Side-chain preferences of a minibinder against a Pedobacter hemerythrin-like protein

The binder covers a helical surface of a hemerythrin-like domain-containing protein from Pedobacter, where nonpolar side chains lie among glutamines and acidic residues. All structures and outcomes here are computed predictions, untested by experiment.

Target sequence: MTTTIEDNALHTELQELYLITKQWSADLKFISDETDILKKLTHQPLEPEIKEKHAVLFNTLEQQHSKLKLQVVHLLKKLAPLTYEPIKEIKLSLIEEHQLLKREMEEIMLAFHATKNKLLTHIPGK

Starting minibinder, 93 residues: DDDDDDSESSRRFDRRLAARYAGFSPEAQELVRRIQKYVRIIQSRFPHDYEVYRFVQNAKLELNRIFFRNEDPEDALEALLAVVAEFLDAVLQ

Modelled complex:
């Protein structure tokens, strides 16, 4: 027999959280790949002050990325079984964890975009 | 054998998506195939464009949401196909 209507609604909400969290994993991969490309652009003849400033920005992005990657992996491991196991409730701590990670993902995406745009203003033809 | 690694969780998720798709009508399945085709074209053409990346990811997310809704998917699939087709037309010009 299928699960109750209440169980289906809870699984639907957990599936939504899981899908969004899997998308964050893809976002972090995209940032990592694009950052590698941008770092190669710093081999252009740039002023030393500009090179150093961007090196600091890349280090900050990479530190954020490493932290977020672990958090995303851990959250996926928590969410995956909840999408199909019998459950009675969704813990508030899980919702709060997801909301915190959402804010941090939005922050790293904005930081990446800003770093990319700033670097490109210093490279001829970009 | 269900290990607690990301690879097994991903395969289980994929099997659930396949089961939902198999339960769709032939008309809904055709809509999914068209959406996926257009998304693949968009993604392959502009792999480094941030705006295109975000569109592609949002379209994939919406498609997955439609798979797991407990309702007839055809209207939602038609709406998504229209959005994806319009974006494809815009980026190819």
């Amino acid at each position: 027999m299928t699960t109750t209507i209440e169980d289906n609604a809870l699984h639907t909400e957990l599936q939504e959280l899981y899908l969004i969290t899997k998308q964050w994993s893809a976002d972090l991969k995209f940032i990592s790949d694009e950052t590698d490309i941008l770092k190669k652009l710093t081999h252009q003849p740039l002023e030393p002050e500009i090179k150093e400033k961007h090196a600091v920005l890349f280090n900050t992005l990479e530190q954020q990325h490493s932290k977020l990657k672990l958090q995303v992996v851990h959250l996926l491991k928590k969410l995956a079984p909840l999408t199909y196991e019998p459950i009675k409730e969704i813990k508030l701590s899980l919702i709060e964890e997801h909301q915190l990670l959402k804010r941090e993902m939005e922050e790293i995406m904005l930081a990446f975009h800003a770093t990319k745009n700033k670097l490109l203003t210093h490279i001829p033809g970009k | 054998d269900d290990d607690d690694d990301d690879s097994e969780s991903s395969r289980r998720f994929d099997r659930r998506l396949a089961a939902r798709y198999a339960g769709f009508s032939p008309e809904a399945q055709e809509l999914v195939r068209r959406i996926q085709k257009y998304v693949r074209i968009i993604q392959s053409r502009f792999p480094h464009d941030y705006e295109v990346y975000r569109f592609v990811q949002n379209a994939k997310l919406e498609l997955n949401r439609i798979f797991f809704r407990n309702e007839d998917p055809e209207d939602a699939l038609e709406a998504l196909l229209a959005v994806v087709a319009e974006f494809l037309d815009a980026v190819l010009q």

Initially, the binder's first helix lies against target Tyr18, Leu19, Thr83 and Tyr84. Its third helix runs along target Gln15 to Phe30, and a loop reaches target Glu34. Each candidate makes substitutions in the running best binder and is compared with it.

1. The candidate changes His48 to Glu, Tyr53 to Trp, Leu61 to Asn and Arg65 to Lys, and ranks far lower. It cannot be placed reliably, so its contacts are unknown. Loop residue His48 previously hydrogen-bonds to target Glu34, which a glutamate would probably repel, while tryptophan lacks the hydroxyl that Tyr53 offers near target Ala26 and Asp27.

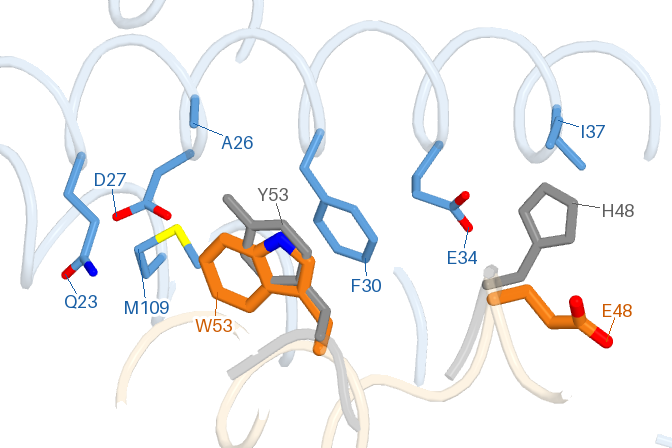
Binder Tyr53 to Trp and His48 to Glu are overlaid on the earlier pose near target Asp27, Phe30 and Glu34, with old side chains gray, new ones orange and target residues blue. Each close-up shows one of several predicted models, with close polar atoms joined by dashes; a bond that most other predictions lack is treated as absent in the text.

2. With Asn64 to Phe and Phe68 to Asn in the third helix, predicted binding is reduced. Position 64 still rests on target Leu19, while position 68 trades packing against target Gln15 for a hydrogen bond. Despite gains elsewhere, binder Arg16 loses its bond to target Thr83. Nonpolar contact may be more useful at 68.

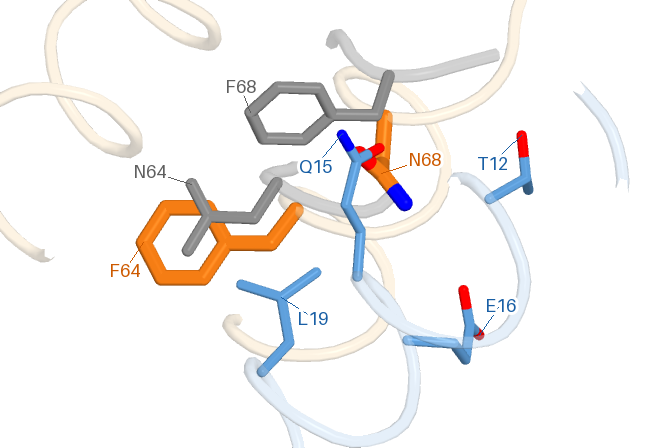
Binder Phe68 to Asn and Asn64 to Phe appear beside target Gln15 and Leu19.

3. Combining Arg16 to His, Gln57 to Thr, Leu61 to His and Asn64 to Leu greatly reduces predicted binding. His16 meets target Tyr84 in place of Thr83, Thr57 and His61 hydrogen-bond to target Gln23, and Leu64 reaches target Lys22. However, the binder shifts and its Arg12 leaves target Tyr84, suggesting a poorer overall fit.

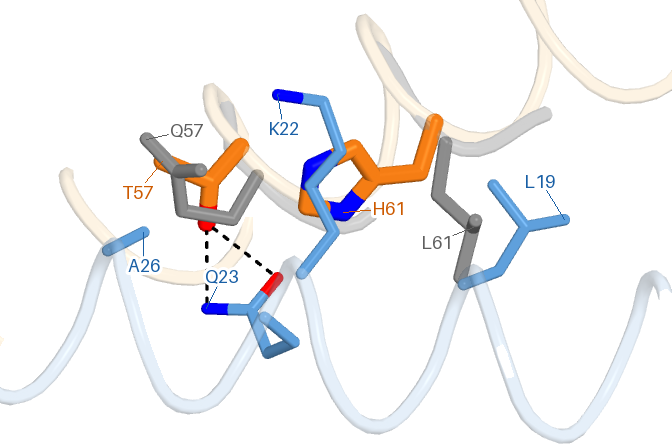
Binder Leu61 to His and Gln57 to Thr are shown near target Leu19 and Gln23, with the old binder superimposed on the new pose.

4. A candidate with Asp6 to Arg, Ser10 to Gly, Arg65 to Ile and Val83 to Lys ranks far lower. Ile65 touches target Glu16 without the former salt bridge, which binder Arg69 takes over. The other new residues make no lasting contact. The binder moves, and its Phe13 leaves target Tyr18 and Leu19, perhaps because glycine loosens the first helix.

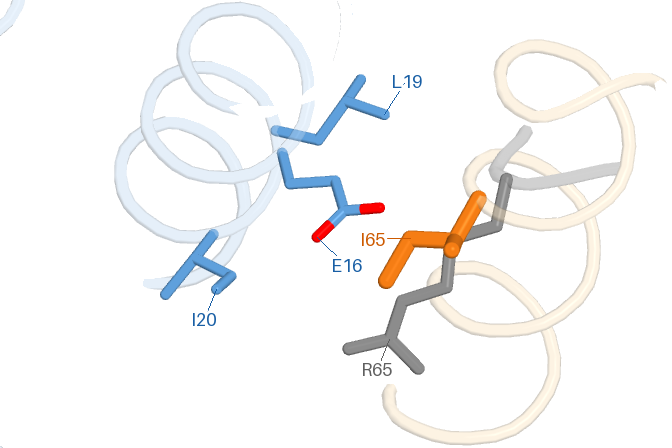
Binder Arg65 to Ile is drawn with target Glu16, Leu19 and Ile20.

5. Changing Asp2 to Asn, Asp4 to Phe, Arg16 to Ile and Arg20 to Lys improves predicted binding. Only position 16 contacts the target steadily, exchanging a hydrogen bond to target Thr83 for packing against Tyr84, whose ring suits a nonpolar neighbour. As the pose adjusts, binder Ser9 meets target Ala80, binder Phe13 meets target Thr83, and binder Arg54 pairs with target Asp27. Ile16 is a plausible cause, although it is not isolated. All four substitutions enter the running best.

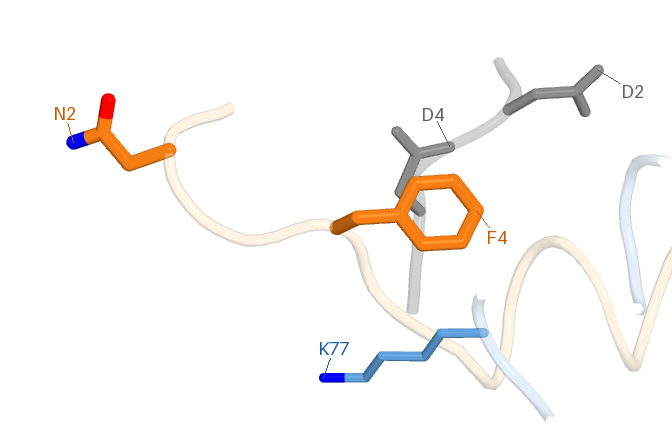
Binder Asp4 to Phe and Asp2 to Asn are shown with target Lys77.

6. Arg12 to Phe with Gln57 to Tyr ranks far lower and yields no dependable pose. In the running best, Arg12 leans on target Tyr84, and Gln57 lies against target Gln23 with a backbone hydrogen bond. An aromatic ring may be too bulky at this point in the third helix.

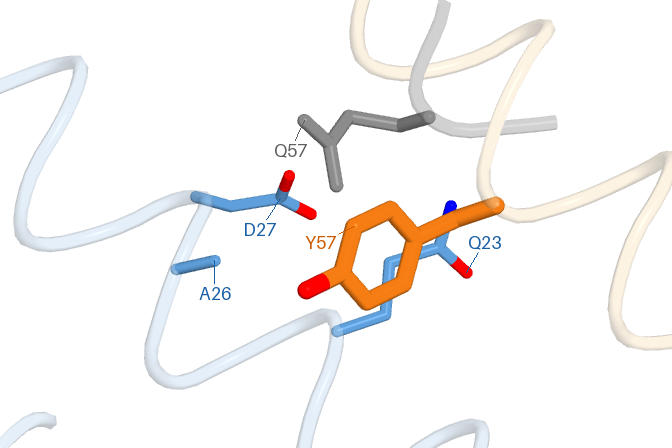
Binder Gln57 to Tyr appears with target Gln23, Ala26 and Asp27.

7. After Asp6 to Asn, His48 to Asn, Arg54 to Tyr and Leu61 to Ser, predicted binding is sharply reduced. The original residues contact target Lys77, Glu34, Asp27 and Leu19, respectively. The new arrangement is uncertain, but removing both the charge at 54 and the nonpolar bulk at 61 could weaken the third helix's hold.

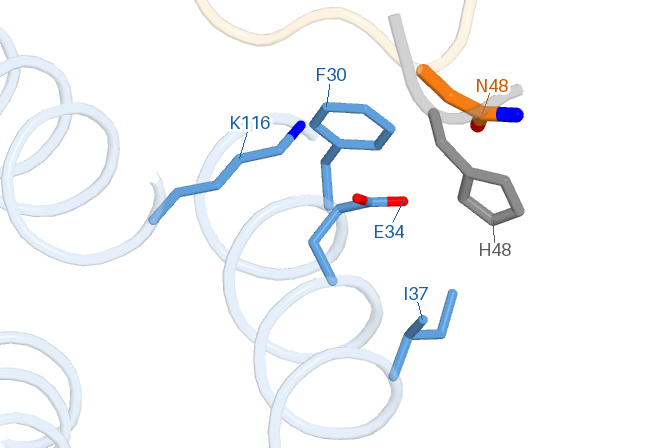
Binder His48 to Asn is drawn near target Glu34 and Lys116.

8. Ser10 to Ile and Phe68 to Asn together rank far lower. Position 10 only grazes the target before and after, while Asn68 stays against target Gln15 and adds a hydrogen bond. These contacts do not explain so large a drop, although asparagine at 68 also accompanies the decline in candidate 2.

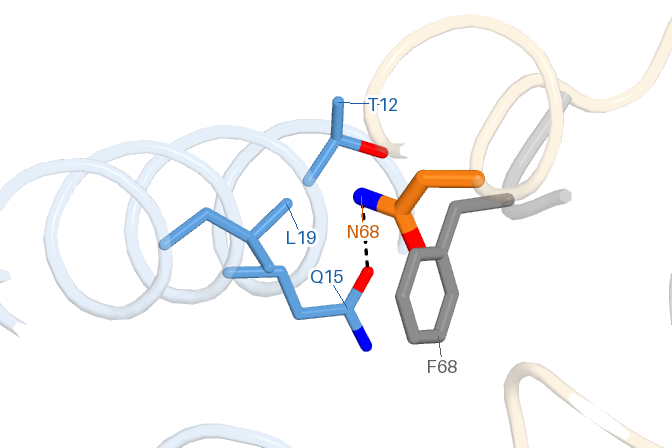
Binder Phe68 to Asn is shown beside target Thr12, Gln15 and Leu19.

9. The candidate carrying Asn64 to Asp and Phe68 to Val ranks higher and becomes the running best. Asp64 remains on target Leu19, and Val68 touches both target Gln15 and Leu19, where phenylalanine meets only Gln15. Binder Phe13, Tyr53 and Leu61 gain contacts with target Gln15, Met109 and Ile20, respectively. A compact nonpolar residue may let the helices settle closer, though Asp64 could also contribute.

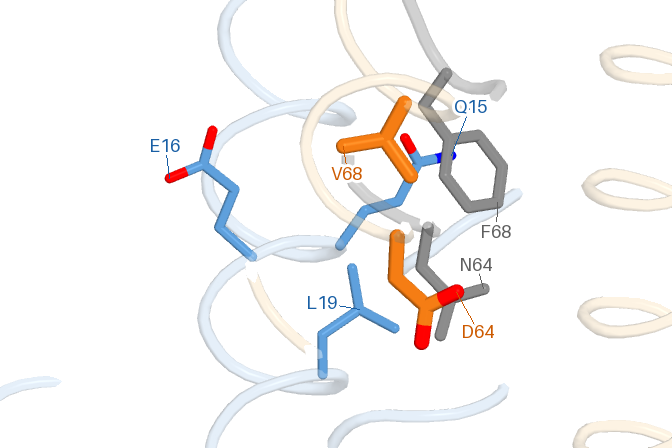
Binder Phe68 to Val and Asn64 to Asp appear with target Gln15, Glu16 and Leu19.

10. With Asn2 to Glu and Gln57 to Trp, predicted binding is greatly reduced. Position 2 stays free. Trp57 lies against target Gln23 and Ala26 but lacks the earlier backbone hydrogen bond. Binder Phe4 gains packing, while binder Ser10 loses its bond to target Tyr18. As in candidate 6, a large ring at 57 seems poorly accommodated.

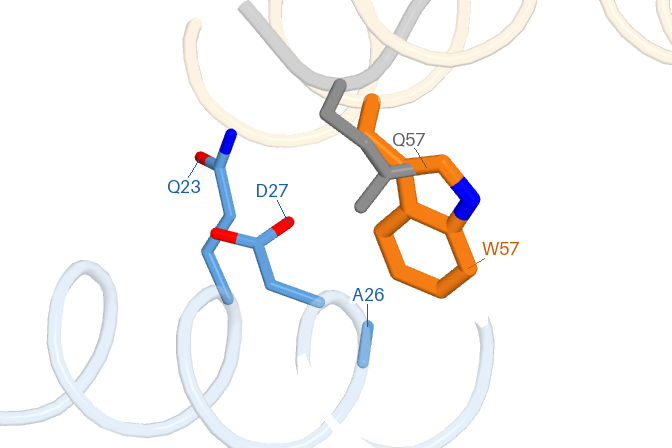
Binder Gln57 to Trp is drawn with target Gln23, Ala26 and Asp27.

11. Gly23 to Arg and Tyr50 to Phe leave predicted binding essentially unchanged, and neither is kept. Binder position 23 remains outside the interface. Phe50 preserves contact with target Met109 and His113 and adds Phe112, suggesting that the ring matters more than the hydroxyl. Loss of the salt bridge from binder Arg54 to target Asp27 may offset that gain.

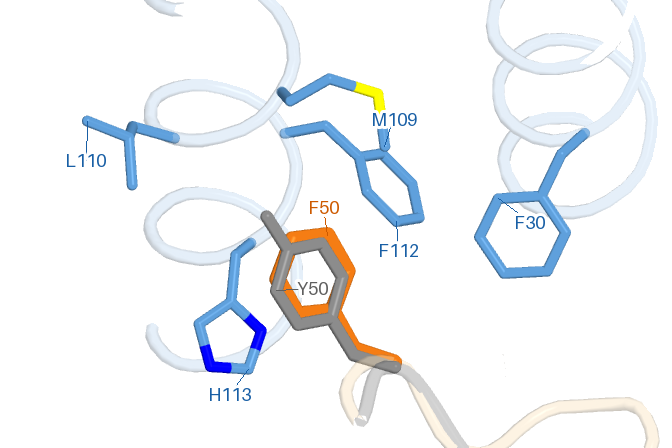
Binder Tyr50 to Phe is shown among target Met109, Phe112 and His113.

12. Substituting Ser9 to Glu, Tyr50 to His, Val68 to Leu and Asn70 to Lys gives a far lower rank. Leu68 keeps valine's partners, and position 70 is peripheral. Whereas Ser9 nestles against target Ala80, Pro81 and Tyr84, the longer, charged Glu9 hardly engages them. His50 loses target Met109, and binder Ile16 leaves target Tyr84, so two separate patches appear to loosen.

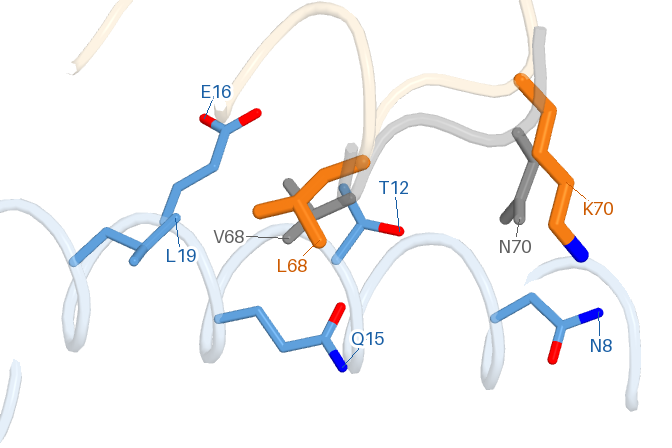
Binder Val68 to Leu and Asn70 to Lys appear near target Asn8, Thr12, Gln15 and Leu19.

13. Tyr53 to Asp, Gln57 to Thr, Arg65 to His and Val68 to Leu reduce predicted binding severely. Tyr53 hydrogen-bonds to target Ala26 and Asp27 and covers Phe30 and Met109; aspartate gives up these interactions and may be repelled by Asp27. Thr57 still meets target Gln23, but His65 replaces the salt bridge to target Glu16 with a hydrogen bond. The binder slides, carrying Leu68 to target Ala9, Thr12 and Glu13.

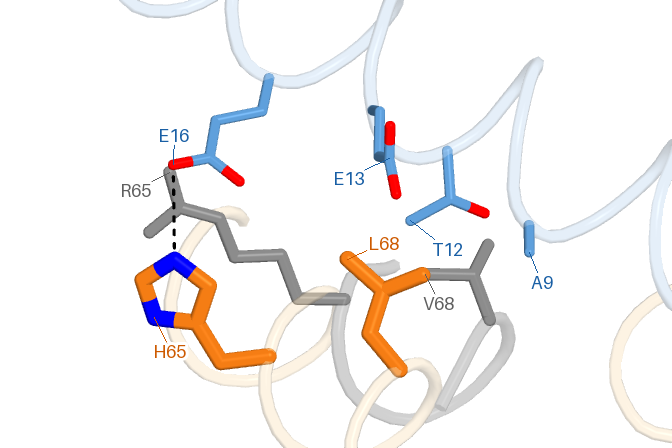
Binder Val68 to Leu and Arg65 to His are shown near target Thr12 and Glu16, with the old binder superimposed on the new pose.

14. A candidate with Asp14 to Val, Leu61 to His, Arg65 to Met and Asn70 to Met ranks lower. The uncharged residues at 14 and 65 forfeit salt bridges to target Lys22 and Glu16, and Met70 finds no stable partner. His61 keeps target Leu19 but loses Ile20 and Gln23. Both charge pairing and packing probably suffer.

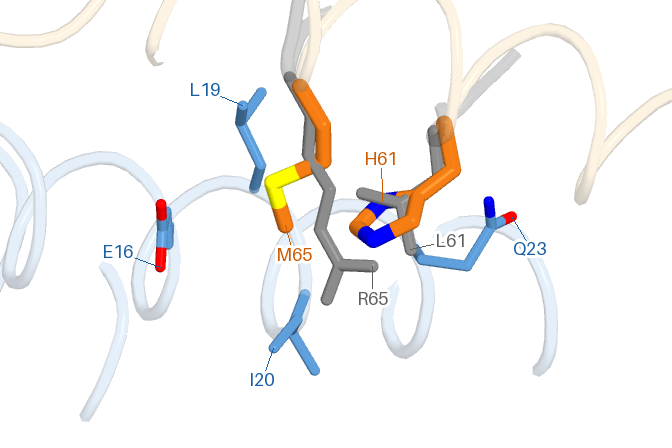
Binder Leu61 to His and Arg65 to Met are drawn with target Glu16, Leu19, Ile20 and Gln23.

15. Asp1 to Phe with Phe13 to Asn ranks far lower. Position 1 has no lasting contact in either form. Phe13 spans target Gln15, Tyr18, Leu19 and Thr83, whereas the small, polar Asn13 holds none of them. The pose changes and binder Ser9 loses its contacts too, suggesting that the ring anchors the first helix.

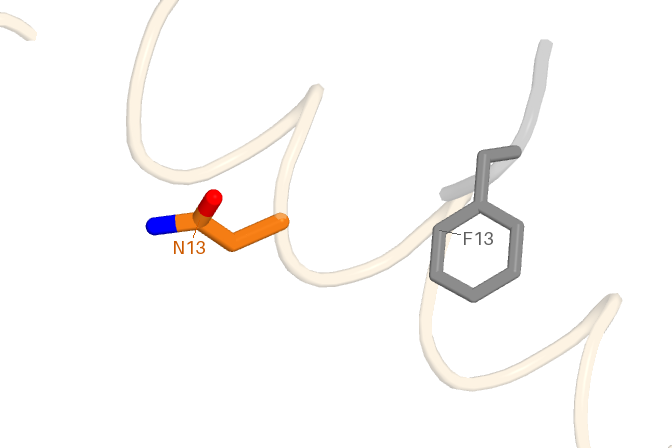
Binder Phe13 to Asn is shown with the old binder superimposed on the new pose.

16. Changing Asp14 to Leu and Arg54 to Met greatly reduces predicted binding, leaving no trustworthy placement. The original residues form salt bridges with target Lys22 and Asp27, respectively, which neither replacement can make. These pairs may help to align the binder's two contacting helices.

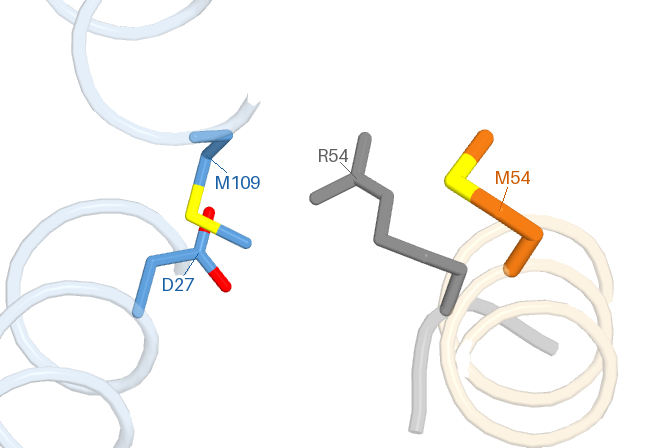
Binder Arg54 to Met is overlaid on the earlier pose beside target Asp27 and Met109.

17. The combination of Asp6 to Glu, His48 to Asn, Asn58 to Leu and Arg65 to His ranks far lower, and its pose is unresolved. Positions 6 and 58 have little contact beforehand. The likelier costs lie at His48, which hydrogen-bonds to target Glu34 and, through its backbone, Lys116, and at Arg65, whose charge complements target Glu16.

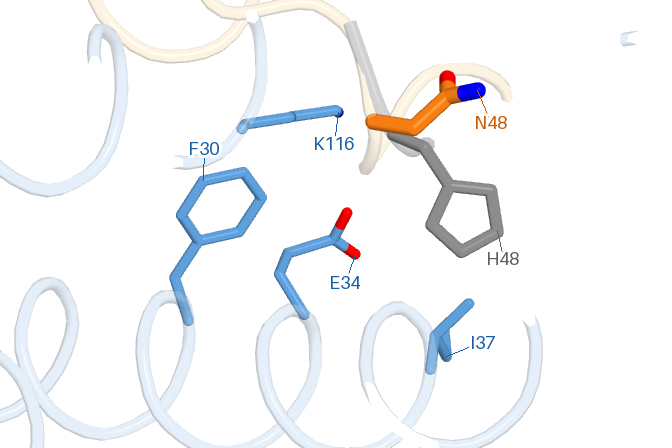
Binder His48 to Asn is overlaid on the earlier pose near target Glu34 and Lys116.

18. Asn2 to Asp, Ile16 to Arg, Asp64 to Asn and Val68 to Phe restore four starting residues, and predicted binding is reduced. Arg16 leaves target Tyr84 to hydrogen-bond with Gln15, Phe68 loses target Leu19, and binder Ser9 detaches from target Ala80 and Pro81. This fits a preference for aliphatic residues at 16 and 68, without separating their effects.

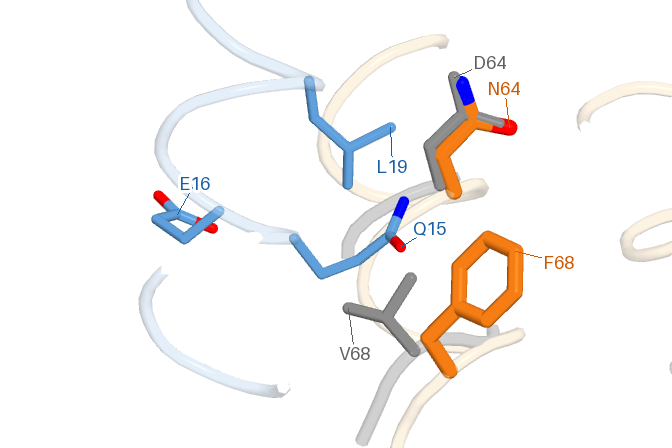
Binder Val68 to Phe and Asp64 to Asn appear beside target Gln15, Glu16 and Leu19.

Candidate 9 is the best design overall, ranking far higher than the start with a confidently predicted interface. It carries forward Asn2, Phe4, Ile16, Lys20, Asp64 and Val68.

Final sequence: DNDFDDSESSRRFDRILAAKYAGFSPEAQELVRRIQKYVRIIQSRFPHDYEVYRFVQNAKLELDRIFVRNEDPEDALEALLAVVAEFLDAVLQ

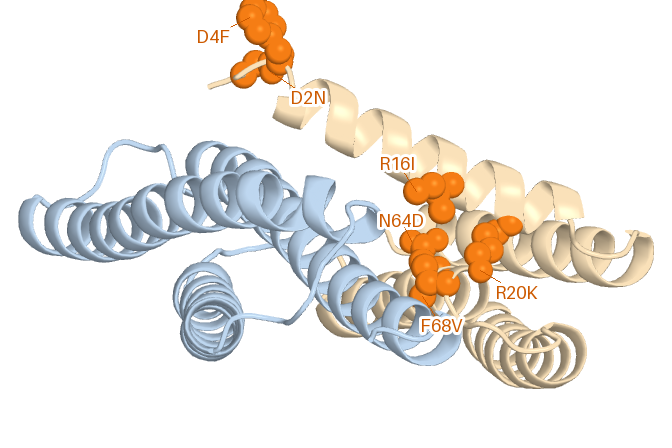
The final complex shows the target in pale blue and the binder in pale orange, with side chains that differ from the start as orange spheres.

Because substitutions come in groups, preferences at single positions remain inferences. On the binder's first helix, the predictions favor a small residue at 9 and a branched nonpolar one at 16, both beside target Tyr84, with an aromatic ring at 13 against target Tyr18 and Leu19. On the third helix, they favor tyrosine or phenylalanine at 50, tyrosine at 53 for both packing and hydrogen bonding, glutamine at 57, and leucine at 61 and valine at 68 around target Leu19.

Around this packing, the predictions favor complementary polar partners: binder Asp14, His48, Arg54 and Arg65 opposite target Lys22, Glu34, Asp27 and Glu16, respectively. They disfavor removing those pairs, placing acids at binder positions 48 or 53, introducing large rings at 57, and replacing the nonpolar side chains at 13 or 68 with asparagine.